# Redesigning a minibinder against a bacterial thioesterase

The target was a bacterial thioesterase: MARIRIEAPGTIVYETLMDVRIGDINYANHLGNDALLRIAQEARLRLFRDWGYVDELHIDGVGIVVADAAICYLSEAFLGDVLRILVGTADIHRKGLDFIYQVIDDNSGREVARLKTGIVFFDYPARQVALMPESFSAKLGQ

The starting minibinder: SIEALFGPNHVVIIAQNMAVNPQRFTIIIQNEDRYAEFEVDVDDDAEITDMRLVDASPDLTLSDDELADLRREFRPIIREFVR

The predicted pose of the binder on its target:
């Protein structure tokens, strides 16, 4: 039985480029799983800023938390590589959504990884789950 | 390492137990052939205080050295996840 698979993003809502830096390299001299989470977070932040939000804590009055993640490592990436990150959305509901990330070696076109992060809107002062802001829903509908 | 045990094509799944104990994480590592599922507890500084293998493929046996290696690799994954 297949365990967990991450489907490629159907609709791309954001794209960006990132260099693989020395802090991204694990002890096996290539891109690590922790680095992929950092890359996903950076891409997500850039998307939020592109949509006019300050950061992940200021999405029209609430923030977000990442409740879960899946990291599918497909091929190696090395120091100095340029990665193209395609960001899509899935499983949108009243309190959150999934972001899907496709990580591609920009030079060769080889897929390096796919990620999914489960995003929940969160009211940090009240320490409770919140509804997706209407302004955010409007961006998803574009 | 994860790659040594599960190969270069593997999946890592991490989930935080937000509803009951936000200092507890589930980490699953899998490939086409095998999987291992861990519960991991952290302290307030996100440092691992306990790691337990809770389920695994029948043919998977992990030595103490292999578990120590996984713990070292899980630490940065968890810390980046909660960052």

All structures and effects on binding described here are computed estimates, and none has been tested experimentally.

## I14->A and Q30->W

The binder changes I14->A and Q30->W were predicted to strongly destabilize the complex, leaving the starting design as the incumbent. In the binder's first strand, A14 kept the backbone hydrogen bond to target A69 but lost isoleucine's packing there. In the second strand, W30 reached target R3 as well as I4, which perhaps could not make up for the shorter side chain at 14.

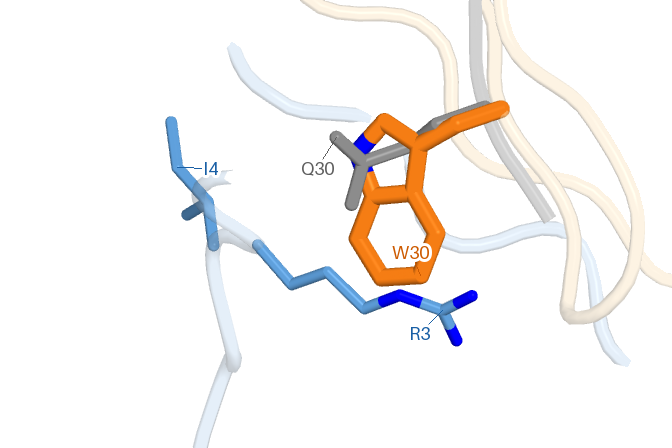
Q30->W near target R3 and I4, with the old side chain gray, the new one orange and target residues blue. In every panel, a dashed line is a polar contact in that particular model; the description keeps to bonds found in a majority of the models.

## I13->L and E73->R

Predicted stability stayed about level with I13->L and E73->R, so neither was kept. First-strand L13 still touched target I4 but lost A70. In the second helix, R73 gained a hydrogen bond to target N33 while binder H10 lost its own, so gains and losses may have canceled.

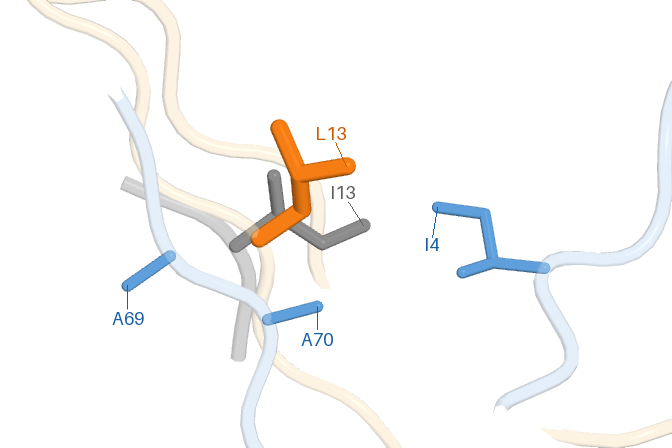
I13->L near target I4, A69 and A70.

## I14->S, Q30->E and F81->I

Combining I14->S, Q30->E and F81->I was predicted to destabilize the complex severely. No reliable binding arrangement emerged, so the new contacts were unknown. Binder I14 had rested against target A69, and second-helix F81 against V66 through A69; shrinking both plausibly removed too much nonpolar contact.

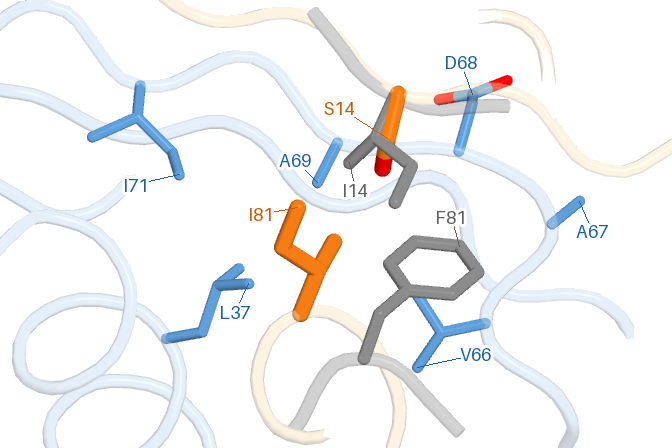
F81->I and I14->S laid onto the earlier pose, with target L37, V66 through A69, and I71.

## H10->S, V12->Q and A15->V

The first-strand changes H10->S, V12->Q and A15->V were predicted to destabilize the complex. S10 lost histidine's hydrogen bonds to target N33 and Y73, while polar Q12 kept its backbone bond to target I71 without valine's packing. These losses probably outweighed the closer contact between V15 and target D68.

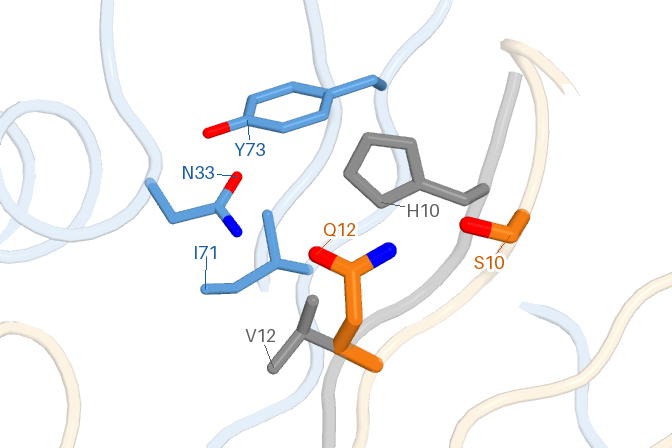
V12->Q and H10->S beside target N33, I71 and Y73.

## H10->L, Y35->D and P76->K

A less stable complex was also predicted for H10->L, Y35->D and P76->K. The binder shifted: L10 lost hold of target N33 and Y73, and second-helix K76 lost proline's contact with target D34. Position 35, in the third strand, made no lasting contact before or after.

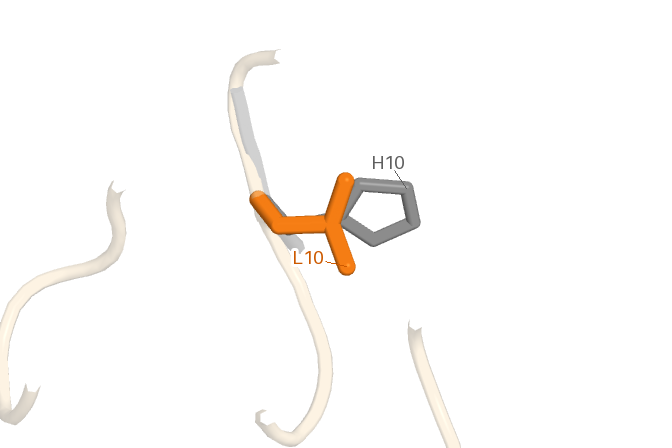
H10->L, with the old binder laid onto the new pose.

## E3->G, Q16->L and E80->W

The variant with E3->G, Q16->L and E80->W was predicted to destabilize the complex. First-helix G3 lost glutamate's hydrogen bond to target H30, while first-strand L16 kept its backbone bond to target A67. Second-helix W80 traded a salt bridge with target R38 for a hydrogen bond to Q41, and its bulk may have disturbed binder F81, which lost touch with target A67.

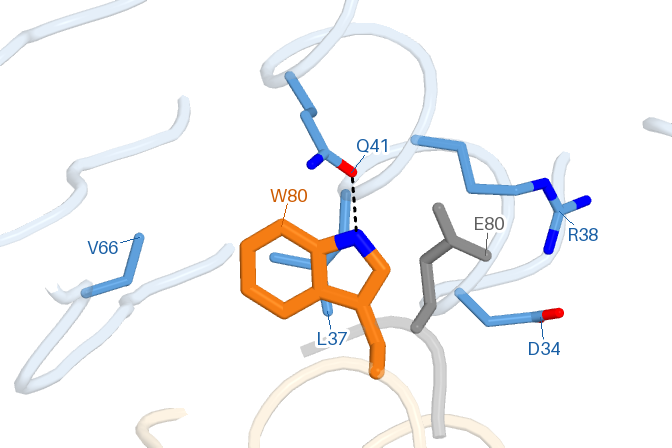
E80->W among target D34, L37, R38, Q41 and V66.

## V12->M, I77->T and F81->K

Predicted stability fell with V12->M, I77->T and F81->K. The binder docked differently, with M12 pairing with target A69 instead of I71. Second-helix T77 lost target N33 and D34, and K81 left the target's V66 to A69 stretch, probably a poor home for lysine in place of an aromatic ring.

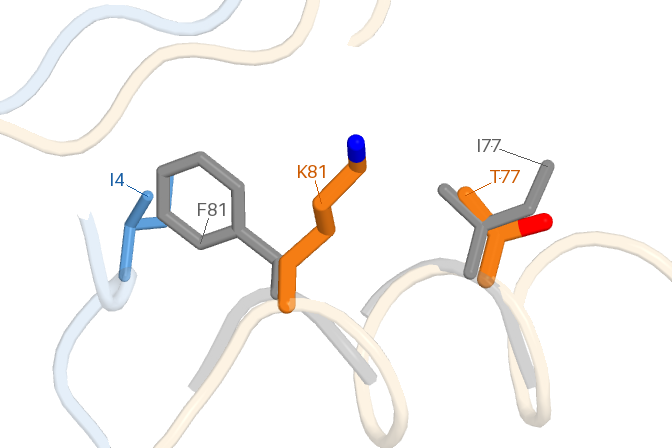
F81->K and I77->T with target I4, the old binder laid onto the new pose.

## E3->S and V12->I

Together, E3->S and V12->I were predicted to destabilize the complex. S3 lost the hydrogen bond to target H30, likely for lack of reach. I12 kept its backbone bond to target I71, but its side chain leaned on N33 instead, suggesting that even one extra carbon altered the fit.

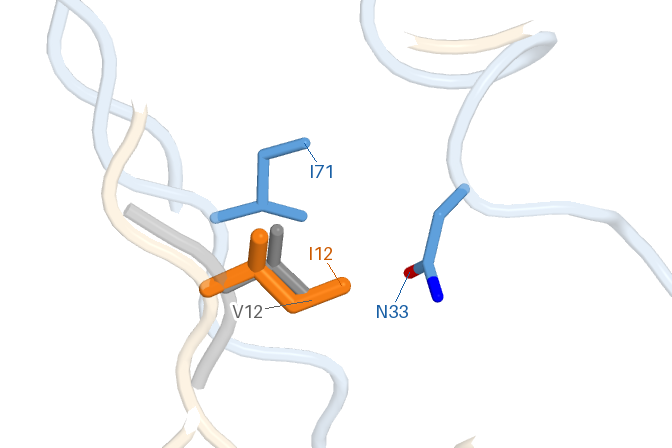
V12->I beside target N33 and I71.

## S1->I, Q16->L and P76->H

Introducing S1->I, Q16->L and P76->H lowered predicted stability. At the binder's tip, I1 lost serine's contact with target Y27. L16 and H76 retained their partners, target A67 and D34, but binder F81 lost A67 and binder I77 lost D34, hinting at a less snug second helix.

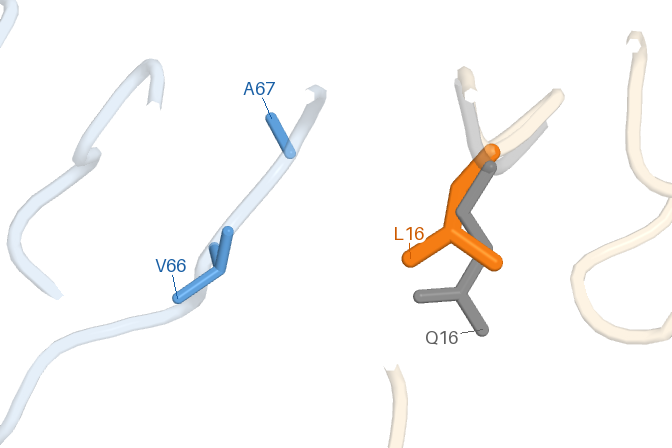
Q16->L near target V66 and A67.

## V11->L and F81->P

A large destabilization was predicted for V11->L with F81->P. The binder took a different pose, moving first-strand position 11 from target C72 to V66, A67 and D68. P81 made no lasting contact; proline lacks phenylalanine's broad face and can also disrupt helices.

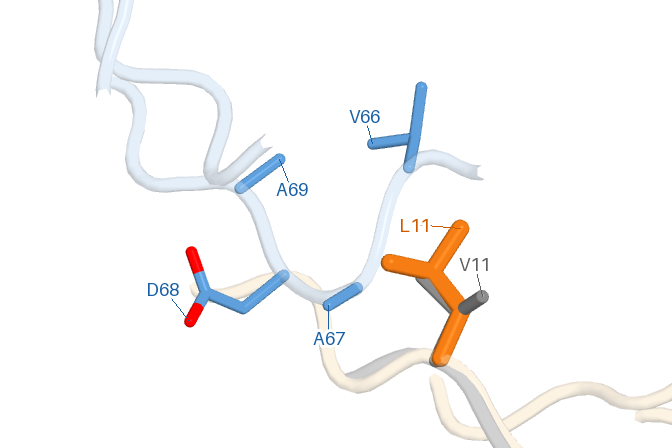
V11->L near target V66 through A69, the old binder laid onto the new pose.

## N9->H and Y35->H

The pair N9->H and Y35->H was predicted to destabilize the complex. First-strand H9 kept the hydrogen bond to target L74's backbone and added packing there, while binder position 35 stayed off the interface. The contacts did not explain this result.

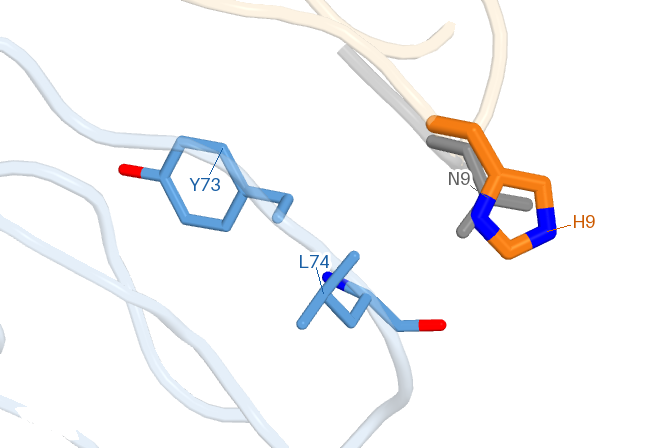
N9->H beside target Y73 and L74.

## E3->D, Q30->I and F81->L

Predicted stability dropped sharply with E3->D, Q30->I and F81->L. In a shifted pose, the shorter D3 lost target H30, while I30 still met target I4. L81 held only V66 of the target stretch that phenylalanine had covered, suggesting that the site needed the ring's shape as well as hydrophobicity.

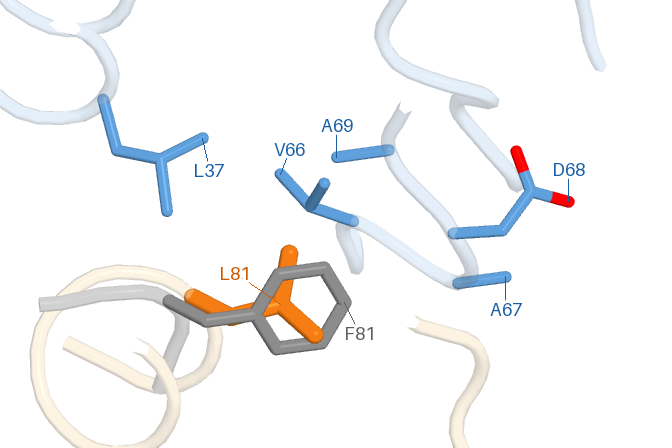
F81->L with target L37 and V66 through A69.

## S1->P, N9->Y and F81->N

The changes S1->P, N9->Y and F81->N were predicted to greatly destabilize the complex. P1 lost target Y27, and Y9 touched target L74 without the former hydrogen bond. N81 bonded to the backbone of target V66, probably a poor exchange for broad aromatic packing.

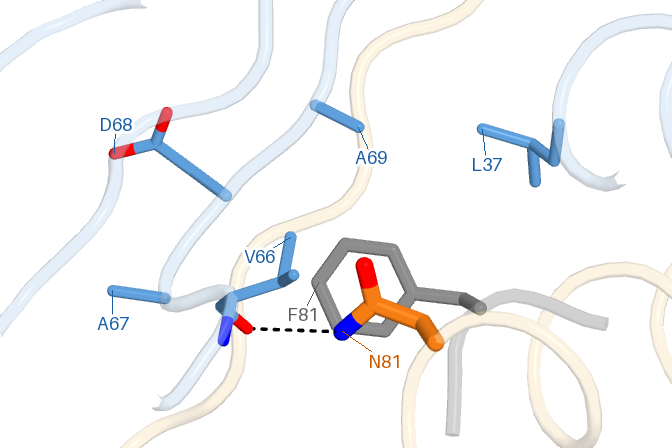
F81->N with target L37 and V66 through A69.

## E73->Q and E80->A

The second-helix changes E73->Q and E80->A were predicted to stabilize the complex, and this variant became the incumbent. E73 had only grazed target Y27, and Q73 made no lasting contact. A80 stayed against target D34 and L37 but gave up the salt bridge to R38. Removing negative charge near target D34 may have helped, and alanine did so without tryptophan's bulk, though neither change was tested alone.

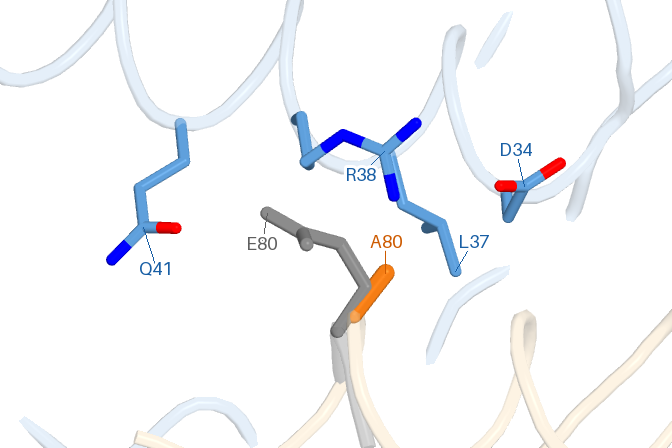
E80->A among target D34, L37, R38 and Q41.

## A15->E and Q16->D

Adding A15->E and Q16->D left predicted stability essentially unchanged, and the incumbent stayed. E15 lay against target D68, which alanine had only brushed, while binder I13 lost target A70. D16 preserved the bond to target A67, a backbone interaction available to many residue types.

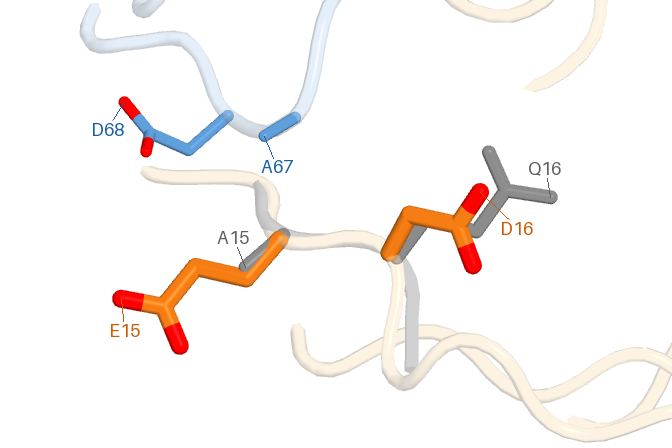
A15->E and Q16->D beside target A67 and D68.

## P8->M, A15->R and P76->N

The combination of P8->M, A15->R and P76->N was predicted to stabilize the complex, and all three were carried forward. In the loop before the first strand, proline had scarcely reached target Y73, whereas the longer, flexible M8 lay across Y73, S75 and E76. Binder N9 also gained a backbone bond to target Y73. R15 settled against target D68, whose charge may suit it, and N76 still touched target D34. No change could be credited individually.

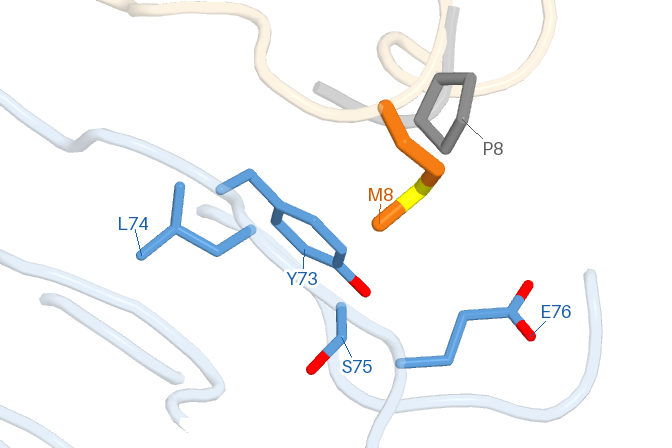
P8->M beside target Y73 through E76.

## E3->D and H10->F

Against this new incumbent, E3->D and H10->F were predicted to destabilize the complex. D3 lost hydrogen bonds to target N26 and H30 and sat near the like charge of target E76. F10 preserved histidine's contacts with target Y73, but its nonpolar ring could not hydrogen-bond to N33.

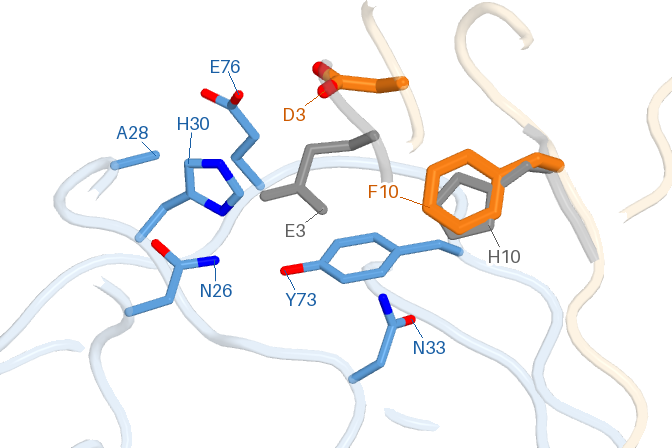
H10->F and E3->D with target N26, H30, N33, Y73 and E76.

## I14->Y and Y35->R

Pairing I14->Y with Y35->R was predicted to destabilize the complex strongly, so neither was kept. Y14 retained its backbone bond to target A69 but leaned on I71, while R35 reached target M1. Binder V12 lost its packing against I71, possibly crowded out by tyrosine, and binder N9 lost its backbone bond to target Y73.

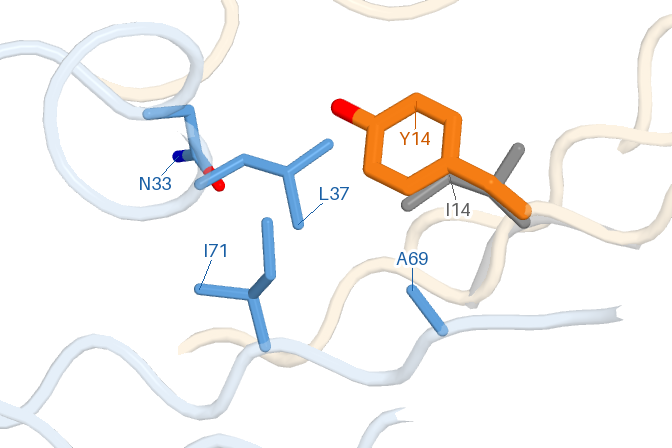
I14->Y among target N33, L37, A69 and I71.

## The design with P8->M, A15->R, E73->Q, P76->N and E80->A

The best design overall was predicted to form a far more stable complex than the starting one.

Its sequence: SIEALFGMNHVVIIRQNMAVNPQRFTIIIQNEDRYAEFEVDVDDDAEITDMRLVDASPDLTLSDDELADLRRQFRNIIRAFVR

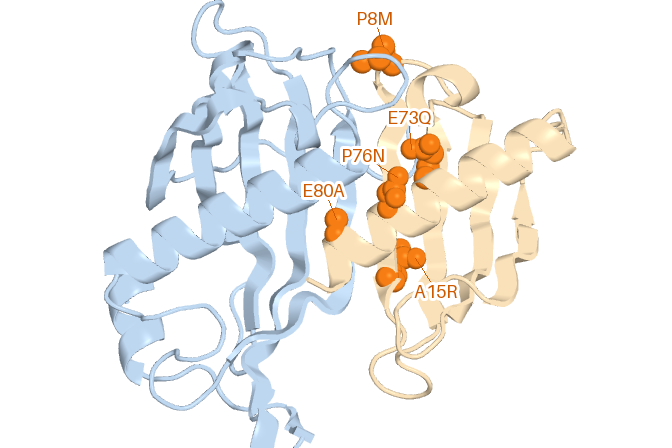
The whole final complex, with the target pale blue, the binder pale orange and side chains that differ from the start as orange spheres.

## What this target wants from a binder

The predictions favored a binder strand, positions 9 to 16, pairing its backbone with target A67, A69, I71 and Y73. Along it they preferred a hydrogen-bonding ring at H10 and compact, branched hydrophobes at V12 and I14, with more freedom at 13, 15 and 16. Nearby, they favored glutamate's reach at binder position 3, toward target H30, and a flexible methionine at 8.

On the binder's second helix, they favored I77 against target N33 and D34, a small neutral residue at 80, and aromatic F81 across target V66 to A69. Because changes always came in groups, these preferences remain inferences. The clearest things to avoid were replacing F81 or H10, shortening E3, and making I14 smaller or bulkier: every variant that did so was predicted to destabilize the complex.